A helical minibinder against an HxlR-type helix-turn-helix protein

The target was an HTH hxlR-type domain-containing protein from Actinomycetes, or possibly one domain of it.

Target sequence: MFPDAVPPSPARPVVTAEGYETCPVTAVLRRIGDKWTPAVVRLLGEGSHGFNELDRAIEDVSRRMLTRTLRALEADGFVDRTVFPGPPIRVRYALTPLGRSLREQLAALGRWAATAEAGPAGPGQPGEPG

Starting sequence of the 87-residue minibinder: GPSLAELEQKFSEAIAEIEEGQKKSDAAAIAGYLKYFAVDDLFGEYADRKDQEAADAGDFDLKNELSREFDRIFDKYYDRRMEALAQ

Computed backbone of the complex, before any changes:
């Protein structure tokens, strides 16, 4: 937070603008406003899925909202879409390597968040099963 | 950008291309399907603009009504596309 509040402070920043601006996790944090993203990423971590499989697995998501979420993830490089010839033509979604890294971080964040809601010294301290 | 009526026409044209392409080859049908994706992207942008306009006006009843309307329109063309692809 403040160099003068952290003894001993480094002589210069430990986290540079280059490191901060190129970090995929930082990019994700700026874009985690979509409430469907964690569910989609978690499901795709289990393997590739077709659109209808994802739609059935996520309660109350509309087809339109699911499409919008998948497009954003694809545009950000977390998800690949593959079109297979038919009949019928099929579309499958899968995590990229970056998407699998995102999934790991979201899972860790979820475990930490559960411990934070339980309180500072509650059962779910960082590193413990939630 | 395109009006909603223009987008619905473009959806219908892409679906017709899928149907005609199915009679020709897998590549022709996929070209129609890719046109459908392109129209769907434009529809998404249109819906996002209308959603934002309602939100900016603080009219959350309108925002919810628009979301339901756009979901119905999306599903209409989704179902027609699936029917075309199953031919």
């Amino acid at each position: 937070m403040f160099p003068d509040a952290v003894p001993p402070s480094p002589a210069r920043p430990v986290v540079t603008a280059e490191g901060y601006e190129t970090c995929p996790v930082t990019a994700v944090l700026r874009r985690i406003g979509d409430k469907w993203t964690p569910a989609v990423v978690r499901l795709l971590g289990e393997g590739s899925h077709g659109f209808n499989e994802l739609d059935r697995a996520i309660e109350d998501v509309s087809r339109r909202m699911l499409t919008r979420t998948l497009r954003a993830l694809e545009a950000d490089g977390f998800v690949d879409r593959t079109v297979f010839p038919g009949p019928p033509i099929r579309v499958r979604y899968a995590l990229t390597p970056l998407g699998r890294s995102l999934r790991e971080q979201l899972a860790a964040l979820g475990r930490w968040a559960a411990t934070a809601e339980a309180g500072p010294a509650g059962p779910g301290q960082p590193g413990e099963p939630g | 950008g395109p009006s909603l009526a223009e987008l619905e026409q473009k959806f219908s044209e892409a679906i017709a291309e899928i149907e005609e392409g199915q009679k020709k080859s897998d590549a022709a049908a996929i070209a129609g399907y890719l046109k459908y994706f392109a129209v769907d992207d434009l529809f998404g942008e249109y819906a996002d603009r209308k959603d934002q306009e309602a939100a900016d006006a603080g009219d959350f009843d309108l925002k919810n009504e628009l979301s339901r309307e756009f979901d119905r329109i999306f599903d209409k063309y989704y179902d027609r596309r699936m029917e075309a692809l199953a031919q």

The site was rich in arginine. The target's helices presented R63, R64, R68 and R71 alongside F51, N52 and T67, its strands supplied R81, V83 and V91, and its loops added S62, P85, P87 and I89. The binder met this surface with its second and third helices. Structures and binding outcomes alike came from computation, with no experimental measurement behind them. Each mutant was made from, and compared with, the best design so far, called the reference.

The first mutant carried D41T in the binder's second helix, where the aspartate had rested against target R71 and formed a salt bridge with it. The change was predicted to be severely damaging. No reliable model of the complex emerged. Threonine is uncharged and sits poorly in helices, and in this design it probably left R71 short of an acidic partner.

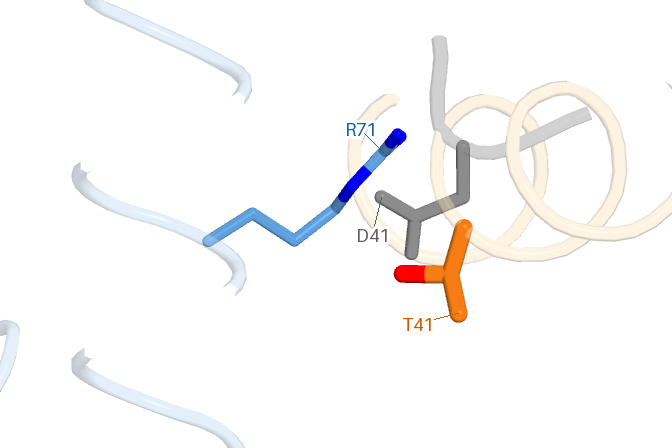
Binder change D41T beside target R71, with the old side chain in gray, the new one in orange and the target residue in blue. Here and below, any dashes link polar atoms that lie close in one sampled model; the description keeps to bonds found in a majority of the models.

I30L and F74L were made together. Binder I30, in the second helix, had touched target I89, while F74, in the third, had lain against target R63, R64 and T67. The pair was predicted to be highly damaging. The binder could not be placed with confidence, and this mutant alone could not show which change was responsible.

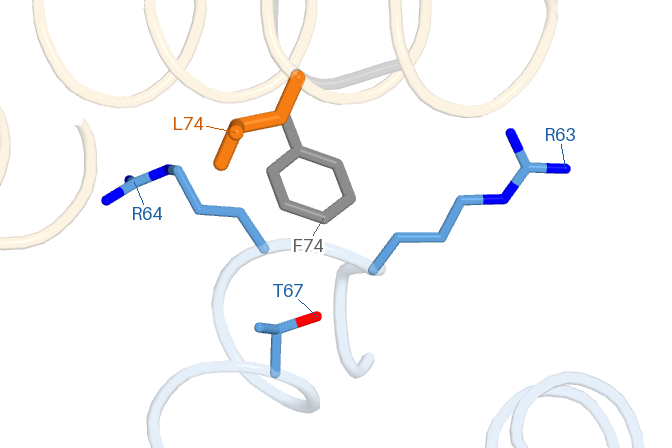
F74L laid onto the earlier design's pose, with target R63, R64 and T67.

Y78Q replaced a third-helix tyrosine that had packed against target F51 and R63 and hydrogen-bonded to N52. Glutamine was predicted to be very damaging, and the binding arrangement became uncertain. Although it can form hydrogen bonds, it probably lacked the reach and surface to cover this patch.

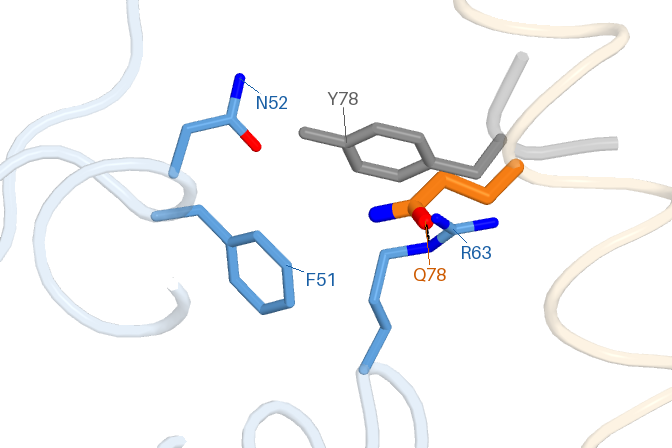
Y78Q near target F51, N52 and R63.

In the second helix, D48Y removed a salt bridge to target R68. The change was predicted to be tolerated, with no clear gain, so the reference stood. The tyrosine leaned against R68, suggesting that contact with a ring could make up for the lost charge pair, or that the pair had contributed little.

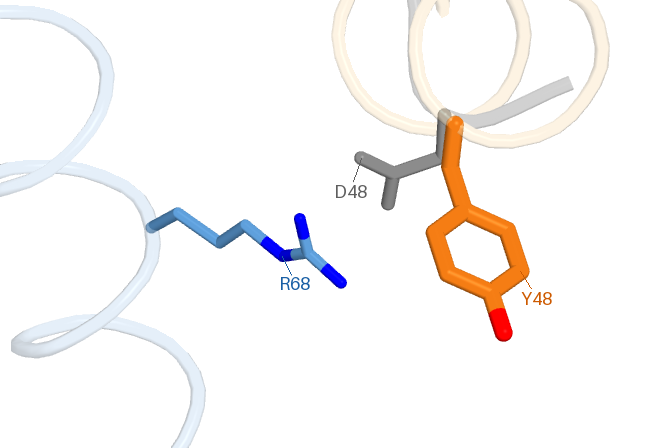
D48Y beside target R68.

Y78V put valine in place of the tyrosine that met target F51, N52 and R63. It was predicted to be severely damaging and yielded no dependable complex. A short, branched side chain presumably could not span the distance to F51 and R63, however hydrophobic it was.

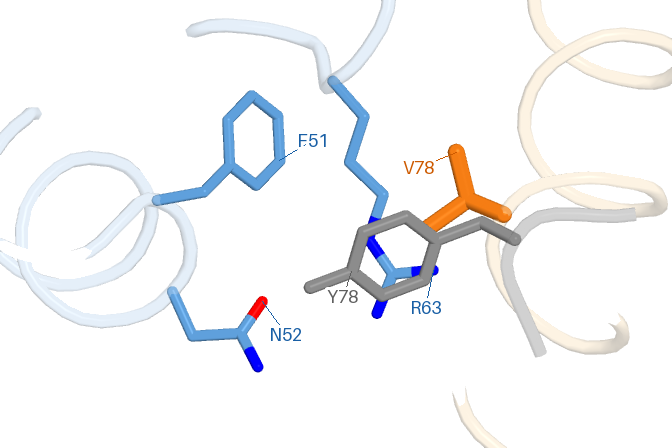
Y78V with target F51, N52 and R63.

F74E introduced an acid where the binder's phenylalanine had contacted target R63, R64 and T67. This was predicted to be strongly damaging, with no trustworthy placement of the binder. Arginine offers a hydrocarbon stem and a flat face as well as a charge, and the result suggested that covering those surfaces mattered more here than adding an opposite charge.

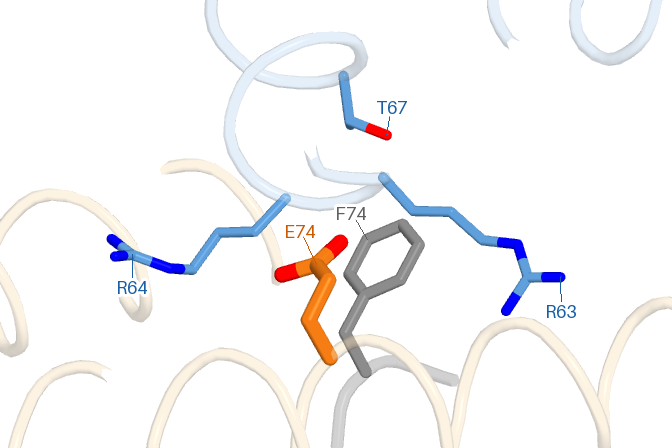
F74E among target R63, R64 and T67.

The next mutant combined D26I, at a second-helix contact with target P85, and Y78T, at the contact with target F51, N52 and R63. Together they were predicted to be very damaging. The model was too uncertain to reveal new contacts. The loss was consistent with the other shortened side chains at position 78, although a share could have belonged to D26I.

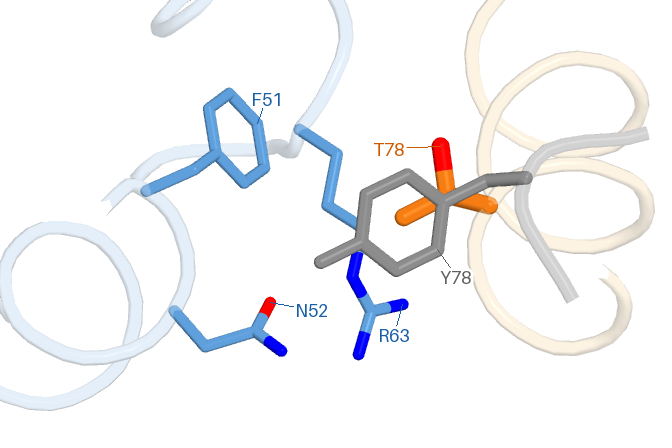
Y78T facing target F51, N52 and R63.

I30L was then made alone, at the binder's contact with target I89. It was predicted to be advantageous, and this mutant became the reference. Leucine touched the same residue, so the contacts did not explain the gain, though its greater preference for helices may have helped. The result pointed to F74L as the harmful change in the earlier pair.

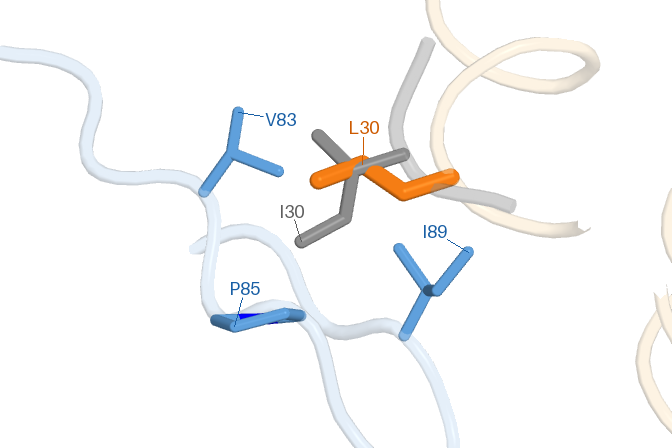
I30L near target V83, P85 and I89.

F37D exchanged a second-helix phenylalanine, which had lain against target R81, for an acid. Predicted to be advantageous, it was carried forward with I30L. The aspartate formed salt bridges with target R71 and R81. Binder Y33 also gained a hydrogen bond to R81 and binder D40 came against R71, while binder F43 lost contact with target R64. A carboxylate within reach of both arginines probably suited this spot better than a ring resting on R81.

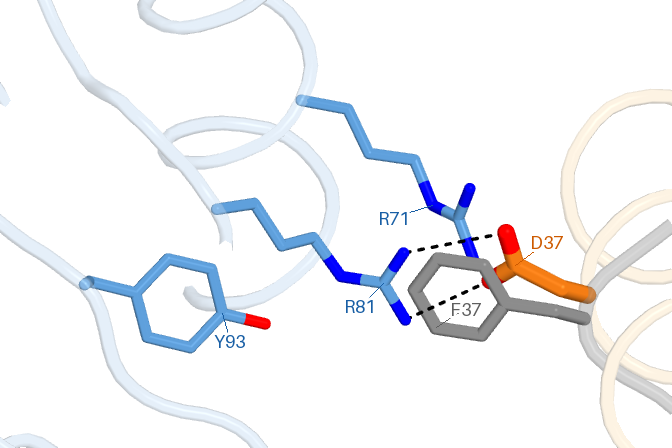
F37D with target R71, R81 and Y93.

On this new reference, Y78R replaced the tyrosine that still touched target F51 and R63 and hydrogen-bonded to N52. Arginine was predicted to be tolerated, but was not retained. It kept the packing without the hydrogen bond, despite bringing a like charge close to R63, and binder L30 gained contact with target I89. Its length and flat end may have imitated the ring, though the improved reference may also have been more forgiving.

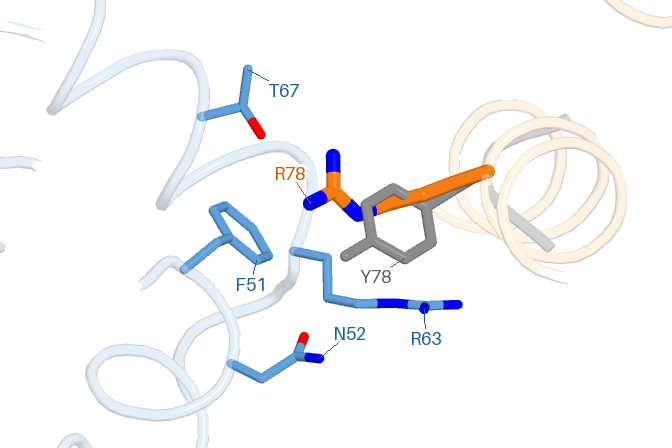
Y78R among target F51, N52, R63 and T67.

S67E altered a third-helix serine whose hydrogen bonding to target R64 involved both backbone and side chain. The prediction was that glutamate would be tolerated, leaving the reference unchanged. It only grazed R64 and formed no salt bridge, so the serine's hydrogen bonds appeared dispensable.

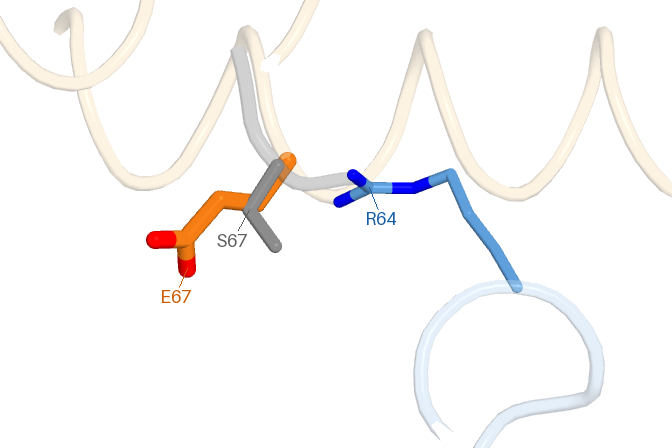
S67E beside target R64.

D26P and D41P placed two prolines in the second helix. In the reference, D26 touched target P87, while D41 lay against target R71 in a salt bridge. The pair was predicted to be tolerated and was not adopted. Each proline kept its neighbor, although that salt bridge disappeared and binder D75 stopped packing against target R63. Binder D37 may now have satisfied R71, making D41 less important than when threonine was tried. The contacts did not explain why prolines, which usually disrupt helices, cost so little.

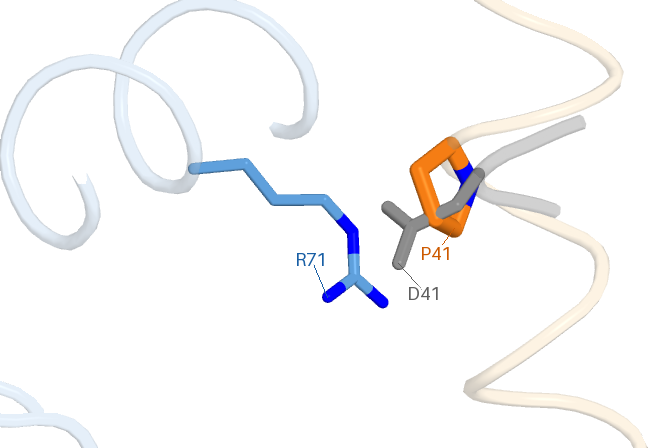
D41P next to target R71.

D48W substituted tryptophan for the binder aspartate paired with target R68. It too was predicted to be tolerated, and the reference stayed. The large ring made only glancing contact with R68. Taken with D48Y, this suggested that the interface depended little on position 48.

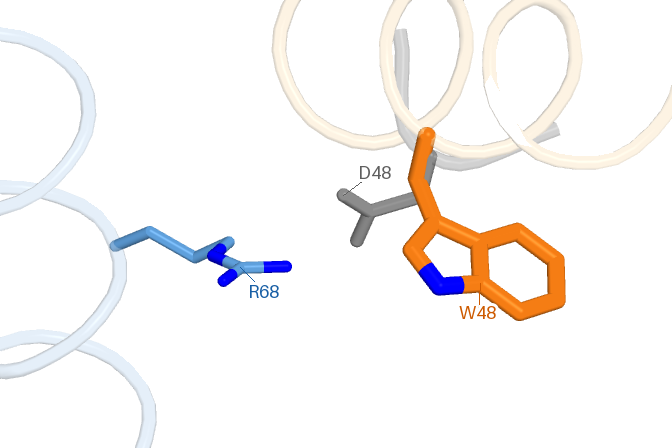
D48W near target R68.

In the third helix, D75L removed an aspartate that had both packed against target R63 and formed a salt bridge with it. Leucine was predicted to be severely damaging. It still touched R63 but could not pair with its charge. Binder D79 also lost its salt bridge to R63, and binder D71 its hydrogen bond to target S62. D75 therefore seemed to hold a wider polar network in place.

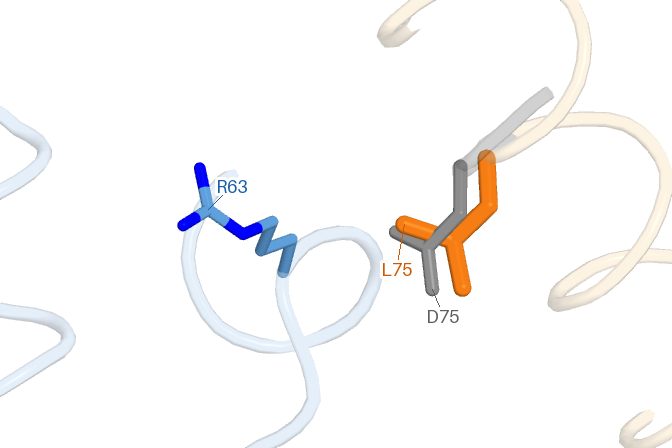
D75L beside target R63.

Y78F took only the hydroxyl from the binder residue contacting target F51, N52 and R63. The change was predicted to be tolerated, and tyrosine was kept. Phenylalanine remained against F51 and R63 with no hydrogen bond to N52, supporting the inference that reach and packing were what this position supplied.

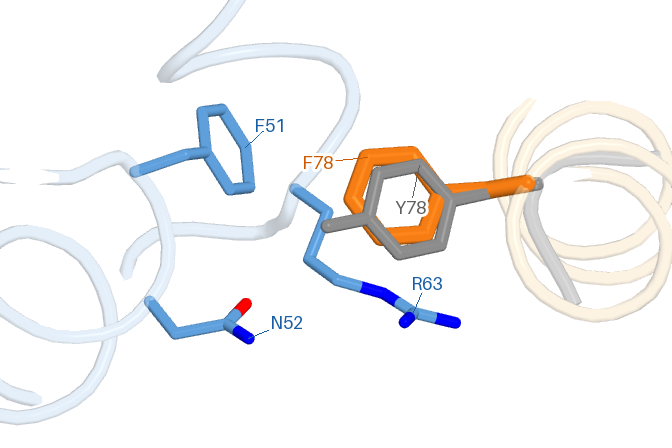
Y78F with target F51, N52 and R63.

D40W enlarged a second-helix residue that had rested on target R71 and paired with its charge. Tryptophan was predicted to be damaging. It packed against target T67 instead and hydrogen-bonded to it. Target R64 gained contacts with binder A47 and D48 but lost its salt bridge to binder D71, and binder D75 no longer packed against target R63. The bulky ring probably shifted the interface at a cost the new contacts did not repay.

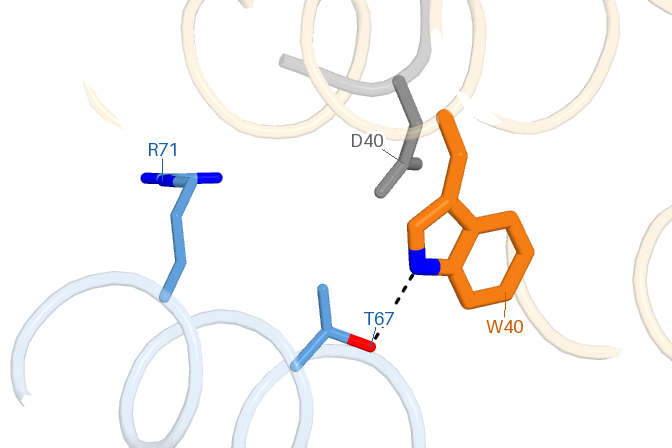
D40W near target T67 and R71.

D26I was next made alone, where the binder's aspartate had touched target P87. It was predicted to be damaging and was set aside. Isoleucine met target P85 and G86 instead. Since the tolerated proline mutant had kept the P87 contact, the altered fit against this loop may have been responsible.

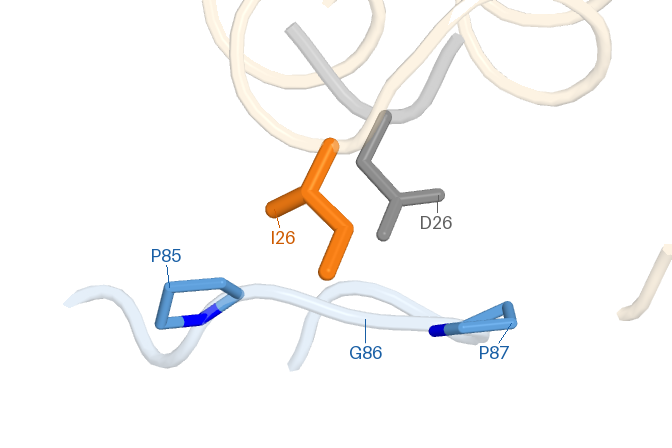
D26I alongside target P85, G86 and P87.

A29V and D40V were combined in the second helix. A29 had scarcely reached target I89, whereas D40 had made its close contact and salt bridge with target R71. The pair was predicted to be advantageous, and both changes were kept. V29 still only brushed I89, while V40 lay against R71 without the charge pair. Binder L30 gained packing against I89, and binder D41 and D75 lost packing against their arginines but retained their salt bridges. A better nonpolar fit was plausible, but neither valine was tested alone.

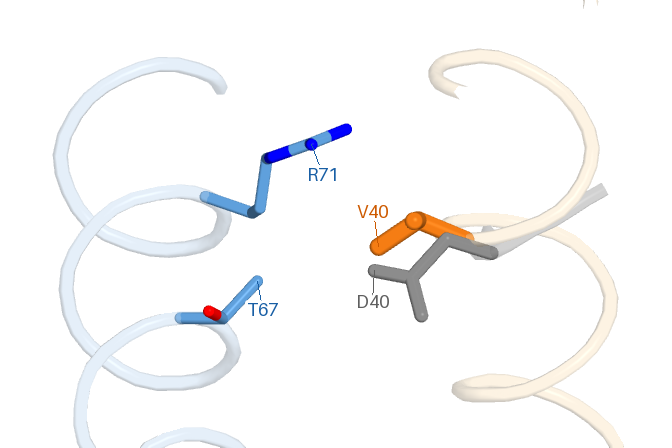
D40V with target T67 and R71.

This last mutant was the best design overall. It carried A29V, I30L, F37D and D40V, had a confidently modelled interface, and was predicted to be far better than the start.

Final sequence: GPSLAELEQKFSEAIAEIEEGQKKSDAAVLAGYLKYDAVVDLFGEYADRKDQEAADAGDFDLKNELSREFDRIFDKYYDRRMEALAQ

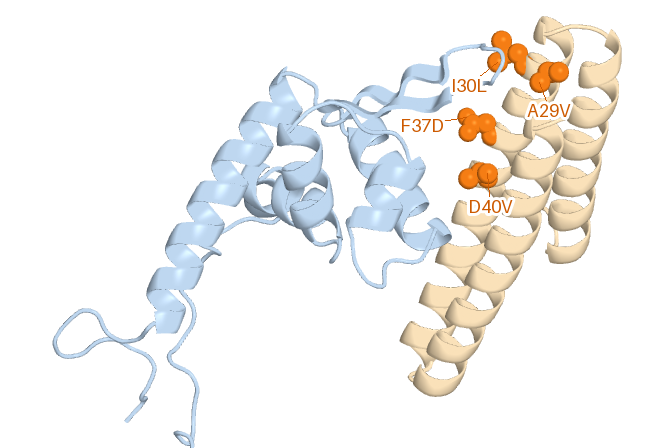
The whole final complex, with the target in pale blue, the binder in pale orange and the side chains that differ from the start as orange spheres.

Overall, the predictions favored a binder that met the target's arginines with both well-placed acids and broad packing surfaces. On the third helix, this meant phenylalanine at 74 against target R63, R64 and T67, aspartate at 75 within the network of binder D71 and D79, and an aromatic or similarly long side chain at 78 reaching target F51 and R63. On the second helix, it meant leucine at 30 against target I89, aspartate at 37 between target R71 and R81, and valines at 29 and 40 taken together. Binder positions 48 and 67 accepted the changes tried.

The predictions argued against shortening residue 78, replacing the ring at 74, removing the charge at 75, and placing tryptophan at 40 or isoleucine at 26. They also favored keeping the acid at 41, at least when aspartate was absent from 37. Nearness to arginine was not enough to call for an acid: trading phenylalanine for a carboxylate was predicted to be advantageous at binder position 37 and strongly damaging at 74.